A leucine on an exposed strand of the target, a plasmid stabilization protein from unclassified Opitutaceae, offers a binder both a backbone to hydrogen-bond with and a nonpolar side chain to cover. Neighbouring helices supply the rest of the site, and the binder is a nanobody (VHH). None of these designs has been made or assayed, so every structure and binding outcome is a prediction.

Target sequence: MVAELDFKVGLTEEAIADLAGIVKFIARTSPDMASHVGARLLAVADSLAHLPHRGSPVKARKDMRKVFCWSYALYYRIRTAERLVEVLRIWDTRRNPDELILPRK

Starting nanobody: QVQLQESGGGLVQPGGSLRLSCIASGRISSSTIMGWFRQVPGKERTFVSGIFVIVDLPYYVNSVKGRFTISRDRAKNTVYLQMNSLKPEDTAVYYCAAKDLRWLQSYWGQGTQVTVSS

Here is the predicted structure of the unmutated complex.
């Protein structure tokens, strides 16, 4: 039996900025909802410590996966040698997808 | 590496107030969430309140909304929990916590006892 492999999860500076922007935007009208959304997005990111390969493939980027939380997609990369999941972007899927820029490999 | 030290716990009567402080030593990035958890003996720690430092946004569990206020002093690297209208069910060990968003690394203080009893 393969032992449970826990990954360490982290957010890139761009993913942190995405989170801040989402929370700040919602907080303009509902600070309680902003806090709730922010906490839930981080809980989903934390959950990637377990079974990170469960995420959906990202088109044309075999090194990346995504998971969803409501209308938000968390894009991440699994760095197996370092046992790290790196959250790259947190994206509101209702926005123009042409604005989403994923980092180069 | 971050070390957290709580203070301000004690014994109060129902309806009373306490102010908890948490001083962080070491480097705290602007990409940190700081907050408070509490623990009753024999039970798991539960979330009480936090603050998203990057956007200065507080967050509370429903049972403390309107009674507790989290705040921070950026210059002193300190987070406060003002606890008003205390109830016996608020009795617990209160822990300060910090989570670095870059690595999602959590740090914990040693805890401070809060006892609400007539």
């Amino acid at each position: 039996m393969v032992a449970e492999l826990d990954f360490k999860v982290g957010l890139t500076e761009e993913a942190i900025a995405d989170l801040a922007g989402i929370v700040k935007f919602i907080a303009r009208t509902s600070p309680d909802m902003a806090s709730h959304v922010g906490a839930r997005l981080l809980a989903v990111a934390d959950s990637l410590a377990h079974l990170p390969h469960r995420g959906s493939p990202v088109k044309a980027r075999k090194d990346m996966r995504k998971v969803f939380c409501w209308s938000y997609a968390l894009y991440y990369r699994i760095r197996t040698a370092e046992r790290l999941v790196e959250v790259l972007r947190i994206w509101d899927t209702r926005r123009n997808p042409d604005e989403l820029i994923l980092p180069r490999k | 590496q971050v070390q957290l030290q709580e203070s301000g716990g004690g014994l109060v009567q129902p309806g009373g107030s306490l102010r908890l402080s948490c001083i962080a030593s070491g480097r705290i990035s602007s990409s940190t969430i700081m907050g408070w958890f509490r623990q009753v003996p024999g039970k798991e720690r539960t979330f009480v309140s936090g603050i998203f430092v990057i956007v200065d946004l507080p967050y509370y569990v429903n049972s403390v909304k309107g009674r507790f206020t989290i705040s921070r002093d950026r210059a002193k690297n300190t987070v406060y929990l003002q606890m008003n209208s205390l109830k016996p069910e608020d009795t617990a060990v209160y822990y300060c916590a910090a989570k670095d968003l870059r690595w999602l690394q959590s740090y914990w203080g040693q805890g401070t006892q809060v006892t609400v009893s007539s």

Numbering runs sequentially along each chain and follows no antibody scheme. At the start, the binder's CDR3 lies along the target strand, with backbone hydrogen bonds to V9 and to that leucine, L11. CDR2 rests against the target's helices around A20, S35 and G38, while CDR1 reaches I16 and L42. All substitutions are in the binder, and each variant is built on the running best, initially the starting design.

## Variant 1: F52W, L57V, R102Q, L104A

In CDR2, F52 touches target G38, and L57 touches A34 and S35. In CDR3, R102 hydrogen-bonds to target L11 and forms a salt bridge with E86, while L104 bonds to the V9 backbone and nestles among V9, L11, A45 and D46.

The variant ranks worse. W52 reaches more of the target, including L19, V23 and L42, and V57 meets V23 and S35. However, Q102 loses the arginine's bonds and A104 touches only target K8. A loosened hold on the strand may outweigh the new helix contacts, though no substitution is isolated.

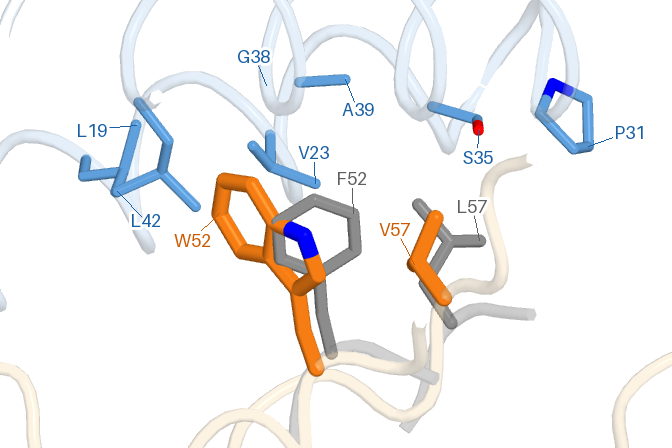
F52W and L57V near target L19, V23, S35, G38 and L42, with old side chains gray, new ones orange and target residues blue. In every panel, a dashed line is a polar contact in that particular model; the text goes by what most predictions agree on, which may be fewer bonds.

## Variant 2: R102L, Q105E

Binder R102 links to target L11 and E86, whereas Q105, further along CDR3, has no lasting partner.

Predicted affinity falls. L102 keeps the backbone pairing with target L11 and leans on I16, but loses the arginine's other polar links. E105 gains a salt bridge to target K8, which is evidently not enough to make the pair worthwhile.

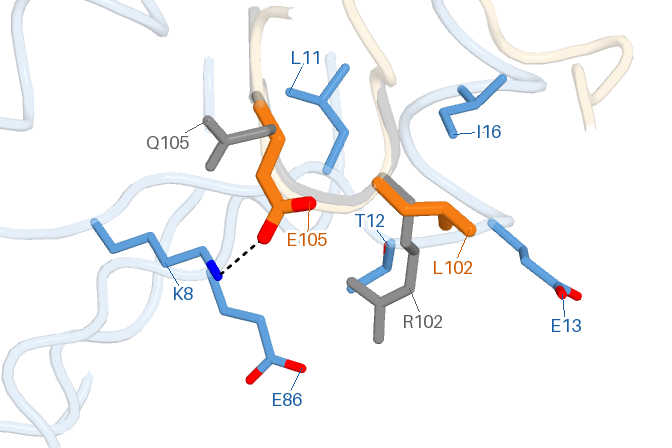
R102L and Q105E with target K8, L11, I16 and E86.

## Variant 3: F52L

The ring of binder F52 lies against target G38, where the absence of a side chain lets it approach the helix closely.

By the model, this variant is less likely to bind. L52 only grazes target L19, and binder L104 loses contact with target A45. Leucine keeps the hydrophobic character but probably cannot fill the space as a broad, flat ring does.

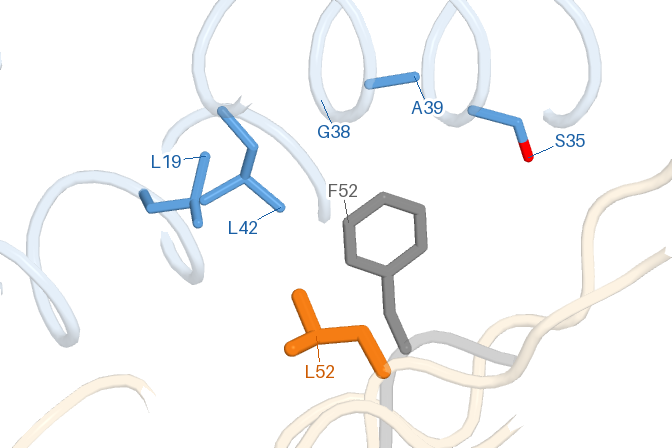
F52L among target L19, S35, G38, A39 and L42.

## Variant 4: F52R, L104F

Binder F52 covers target G38, and L104 fits between the strand and the helix bearing A45 and D46, its backbone bonded to V9.

The result is expected to be a much weaker binder. R52 makes only glancing contacts, and F104 stays on the strand but loses the V9 hydrogen bond and the A45 contact. A charge in nonpolar surroundings and an oversized ring at 104 are both plausible costs.

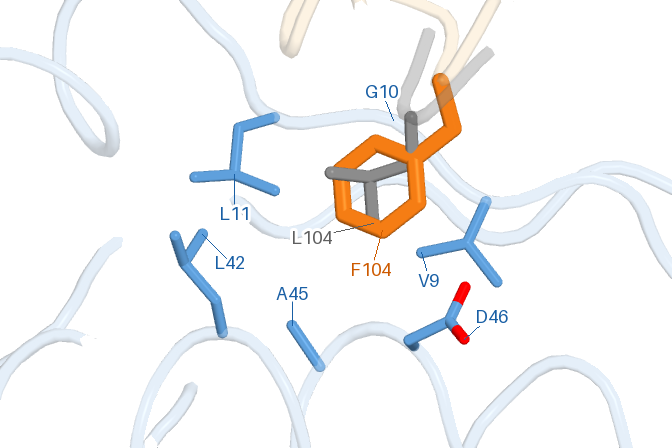
L104F beside target V9, G10, L11, A45 and D46.

## Variant 5: L57I, Y59N

Both CDR2 residues touch target S35, and L57 also touches A34.

The ranking is essentially unchanged, and the starting design remains the running best. I57 shifts to target V23 and A27, while N59 still meets S35. This suggests that the contact at 59 does not need an aromatic ring in this setting.

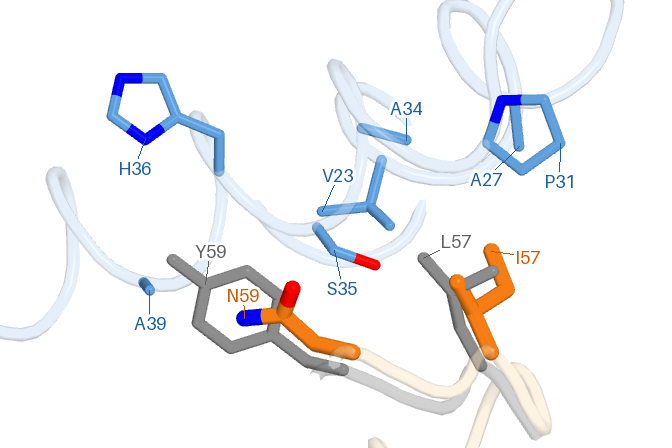
L57I and Y59N near target V23, A27, A34 and S35.

## Variant 6: S31G, T32S, L57F, P58T

In CDR1, S31 rests on target I16 and T32 has no consistent contact. In CDR2, L57 touches target A34 and S35, and the backbone of P58 hydrogen-bonds to S35.

Predicted affinity rises, and all four substitutions enter the running best. F57 spreads across target V23, A27, P31, A34 and S35, and binder F52 now sits against L19, A20 and V23. G31 merely brushes I16, and S32 and T58 hold no stable contact. The wider nonpolar coverage by F57 is the likeliest explanation, but its share cannot be separated from the others.

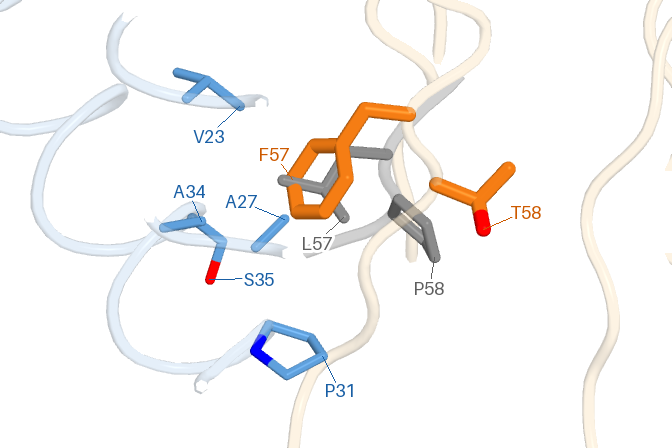
L57F and P58T with target V23, A27, P31, A34 and S35.

## Variant 7: R102L

In the new running best, binder R102 still hydrogen-bonds to target L11 and pairs with E86.

This single substitution ranks far worse. L102 retains the backbone pairing and adds contact with target I16, while the salt bridge disappears. Either the lost polar links or the leucine itself could be responsible, and this variant alone cannot distinguish them.

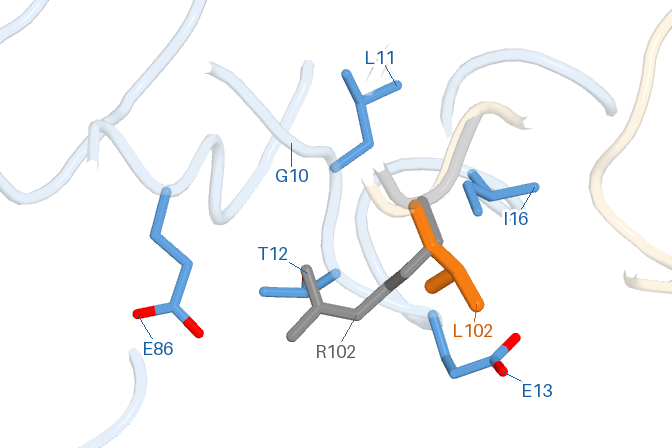
R102L near target L11, E13, I16 and E86.

## Variant 8: F52T, K99L, R102Y, L104V

Binder F52 covers target L19, A20 and V23. K99 and R102 form salt bridges with target D46 and E86 respectively, and L104 fills the space by V9, L11 and A45.

Binding becomes far less likely, by the model. No reliable placement of the nanobody emerges, so there are no new contacts to interpret. Shrinking the hydrophobic side chains at 52 and 104 together may weaken both ends of the interface.

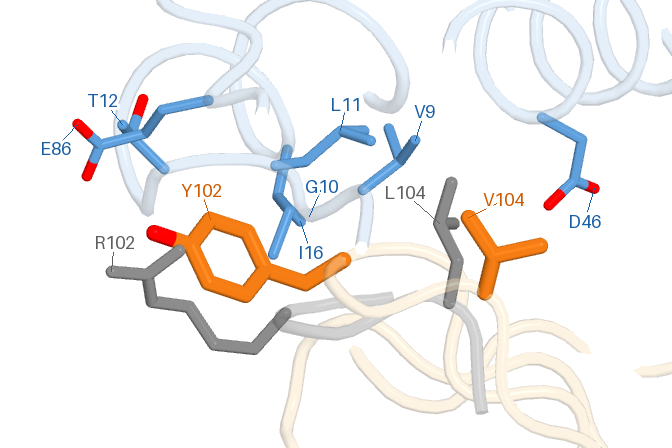
L104V and R102Y, laid onto the earlier design's pose, near target V9, L11, I16, D46 and E86.

## Variant 9: R102T

Threonine replaces the binder arginine that bonds to target L11 and reaches E86.

Predicted affinity holds about level, and the running best keeps R102. T102 preserves only the backbone pairing with L11, so the salt bridge appears dispensable. The penalty for R102L therefore probably comes from leucine itself. Threonine is small, polar and comfortable in strands, which may suit this position better.

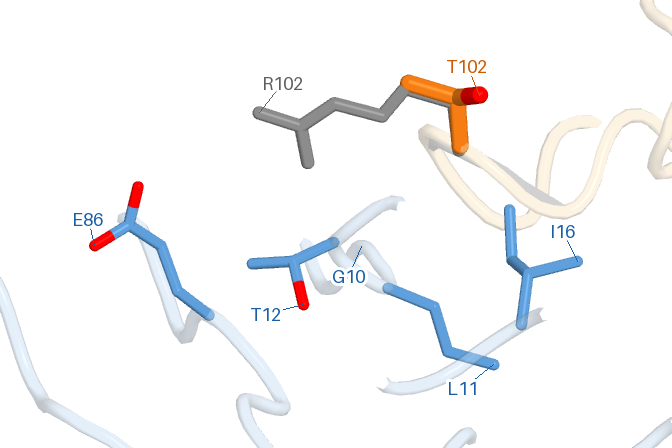
R102T beside target G10, L11, T12, I16 and E86.

## Variant 10: F52D

Binder F52 sits on the helix face formed by target L19, A20 and V23.

Predicted affinity drops steeply. D52 finds no lasting contact, and binder F57 loses target A34. A short, charged side chain is costly to remove from water and has no partner on this nonpolar patch, which likely explains a larger loss than with leucine.

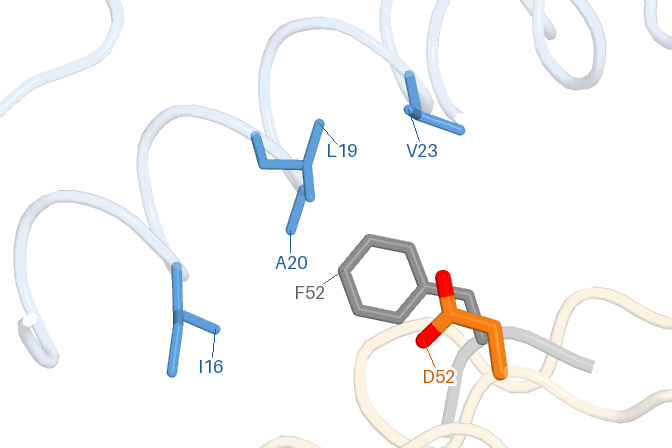
F52D facing target I16, L19, A20 and V23.

## Variant 11: G31L, F52M, K99R, L101V

Binder G31 skims target I16, F52 covers the patch around L19, and K99 pairs with D46. Binder L101 bonds to the target L11 backbone while its side chain lies against I16 and L42.

The variant ranks far worse, and the model cannot settle on a bound arrangement. The substitutions at 52, 99 and 101 conserve chemical class but alter shape, so poor fit is a possible cause, though G31L may also contribute.

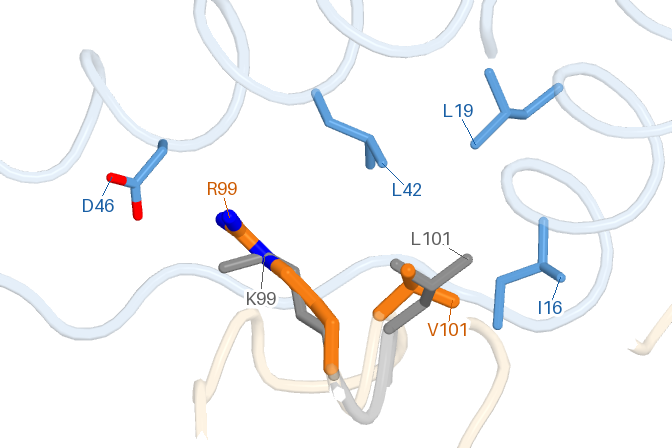
L101V and K99R with target I16, L19, L42 and D46.

## Variant 12: G31L

Taken alone, this substitution adds bulk to CDR1 where G31 has only a faint contact with target I16.

A weaker binder is expected. L31 does not engage the target, binder V55 gains contact with target K24, and the salt bridge from binder K99 to D46 is lost. The loop may rearrange to accommodate leucine, but the contacts give no clear cause.

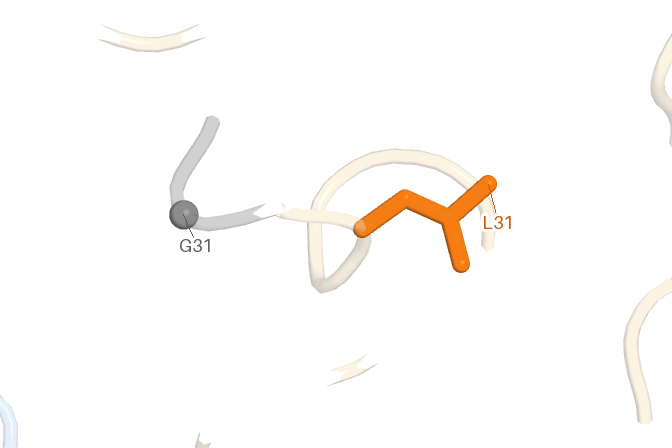
G31L, with the old binder laid onto the new pose and no target residue close enough to be drawn.

## Variant 13: K99L

Binder K99, near the start of CDR3, forms a salt bridge with target D46.

The model finds this variant more likely to bind, and K99L is carried forward. L99 itself only brushes target L42. Elsewhere, binder F47 gains target S35, Y59 gains V23, and F57 trades A27, P31 and A34 for K24. The salt bridge may have repaid too little of the cost of partly burying a lysine, or the benefit may come from the shift in how the nanobody sits.

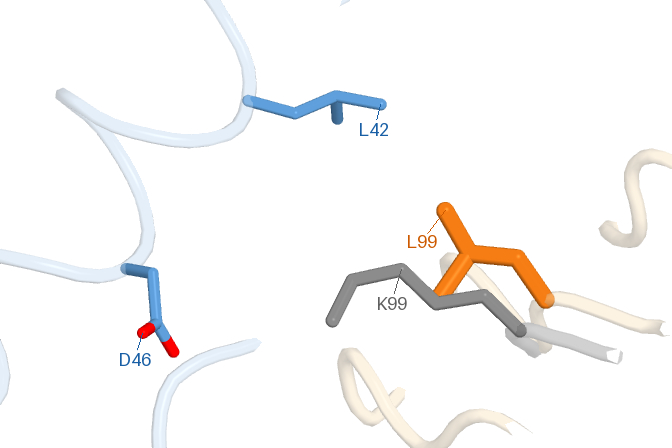
K99L near target L42 and D46.

## Variant 14: I54S, W103I

In the running best, binder I54 in CDR2 just reaches target I16, and W103 in CDR3 lies against target K8 and L84.

The pair ranks better and joins the running best. S54 remains marginal to the interface and I103 lightly meets target V9 and G10, but binder L101 now also reaches L19. Trimming bulky peripheral side chains may let L101 seat more deeply, although neither substitution is tested alone.

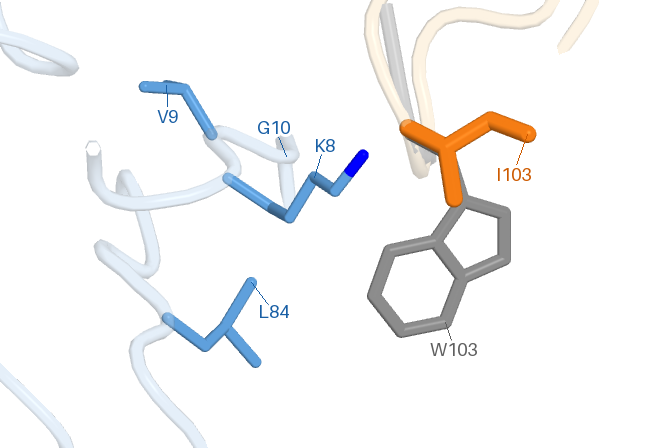
W103I with target K8, V9, G10 and L84.

## Variant 15: R102L

Binder R102 now makes only light contact with target V9, G10, L11 and I16, and has no salt bridge.

Predicted affinity falls sharply, even though L102 rests against I16. With no salt bridge to lose, this strengthens the inference that leucine itself is unsuitable here. The contacts do not show why.

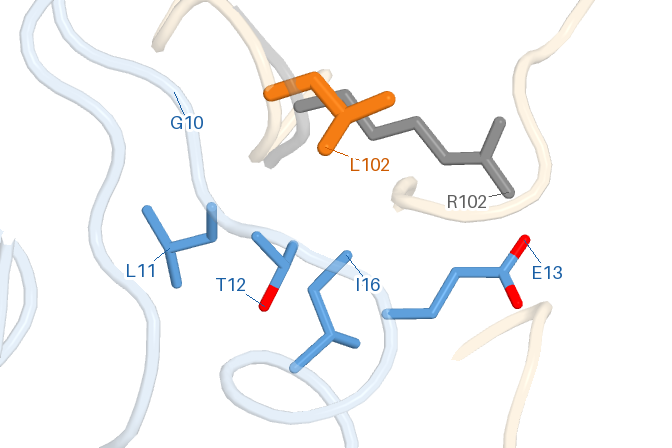
R102L beside target G10, L11, T12, E13 and I16.

## Variant 16: F52I, L99Y, L101V, R102T

Binder F52 covers target L19, A20 and V23, and L101 bonds to L11 while touching I16, L19 and L42. Binder L99 and R102 make only slight contacts.

A far weaker binder is predicted, with no trustworthy model of the complex. R102T was tolerated in an earlier background, so suspicion falls on the others. Side chains that branch close to the backbone may fit poorly at 52 and 101, and tyrosine may crowd position 99.

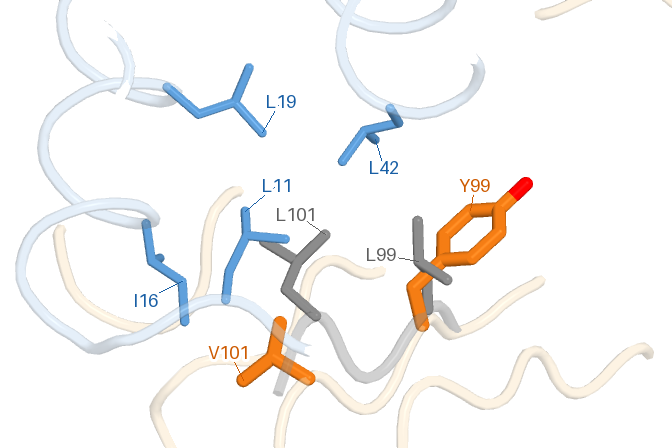
L101V and L99Y, laid onto the earlier design's pose, among target L11, I16, L19 and L42.

## Variant 17: S54M, V55T, L101P, L104K

Binder S54 and V55 graze target I16 and A20 respectively. Binder L101 and L104 hold the strand around target L11 and the helices beside it.

This variant ranks much worse, and the nanobody docks differently. P101 moves to target A20 and G21, K104 has no stable partner, and M54 and T55 drift toward A27. Proline has no backbone NH to donate and lysine brings charge to a largely nonpolar recess, so either could dislodge CDR3.

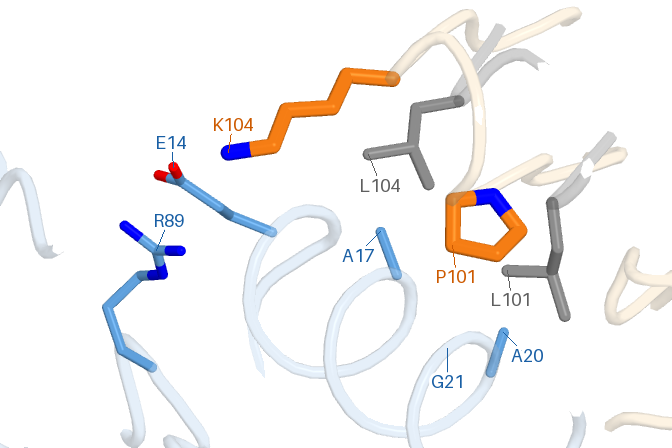
L101P and L104K, with the old binder laid onto the new pose, near target E14, A17, A20, G21 and R89.

## Variant 18: G31S, F52Y, F57T, L104M

Binder G31 skims target I16, F52 covers L19, A20 and V23, and F57 lies on V23 and K24. Binder L104 occupies its recess by target V9, L11, A45 and D46.

By the model, the combination is much less likely to bind. Y52 loses A20, T57 keeps only faint contacts, and M104 exchanges A45 for L42. Binder F47, Y59 and L101 also lose contacts, which suggests that several modest changes in shape loosen the whole interface.

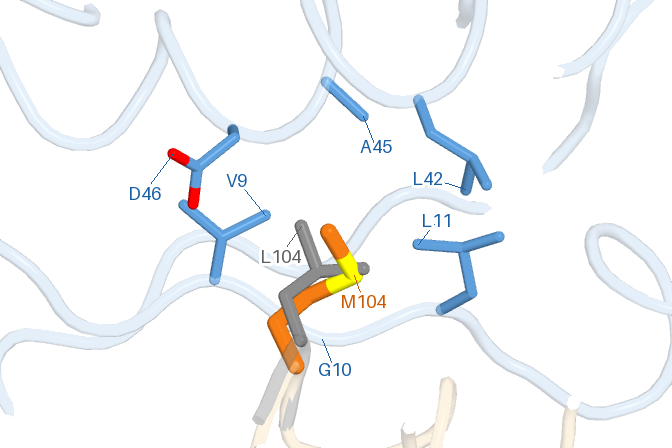
L104M among target V9, L11, L42, A45 and D46.

## The resulting design and the target's preferences

Variant 14 is the overall best and ranks far better than the start, with a confidently predicted interface. It carries S31G, T32S, I54S, L57F, P58T, K99L and W103I.

Final nanobody: QVQLQESGGGLVQPGGSLRLSCIASGRISSGSIMGWFRQVPGKERTFVSGIFVSVDFTYYVNSVKGRFTISRDRAKNTVYLQMNSLKPEDTAVYYCAALDLRILQSYWGQGTQVTVSS

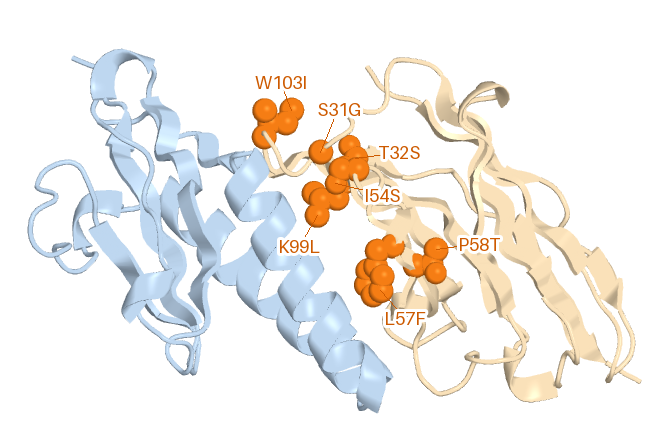
The whole final complex, with the target pale blue, the binder pale orange and side chains that differ from the start as orange spheres.

The predictions favor a mainly hydrophobic interface held in register by backbone pairing. In CDR3, L101 bonds to target L11 and covers I16, L19 and L42, while L104 fits among V9, L11, A45 and D46. Every variant that replaces either leucine ranks worse, though always alongside other substitutions.

On the helices, the predictions favor phenylalanine at binder position 52, over target L19, A20 and V23, where leucine and aspartate each lower predicted affinity on their own. Binder F57 extends that cover to target K24, although its support comes from combined substitutions. Binder Y59 and the framework residues F47 and N62 complete the interface around target V23, P31, D32 and S35.

The salt bridges to target D46 and E86 appear unnecessary: the model prefers leucine to lysine at binder position 99 and accepts threonine as well as arginine at 102. It also favors the smaller pair S54 and I103 at the rim. The changes it disfavors are leucine at 31 or 102, a charged or smaller side chain at 52, and combinations that disturb the leucines at 101 and 104.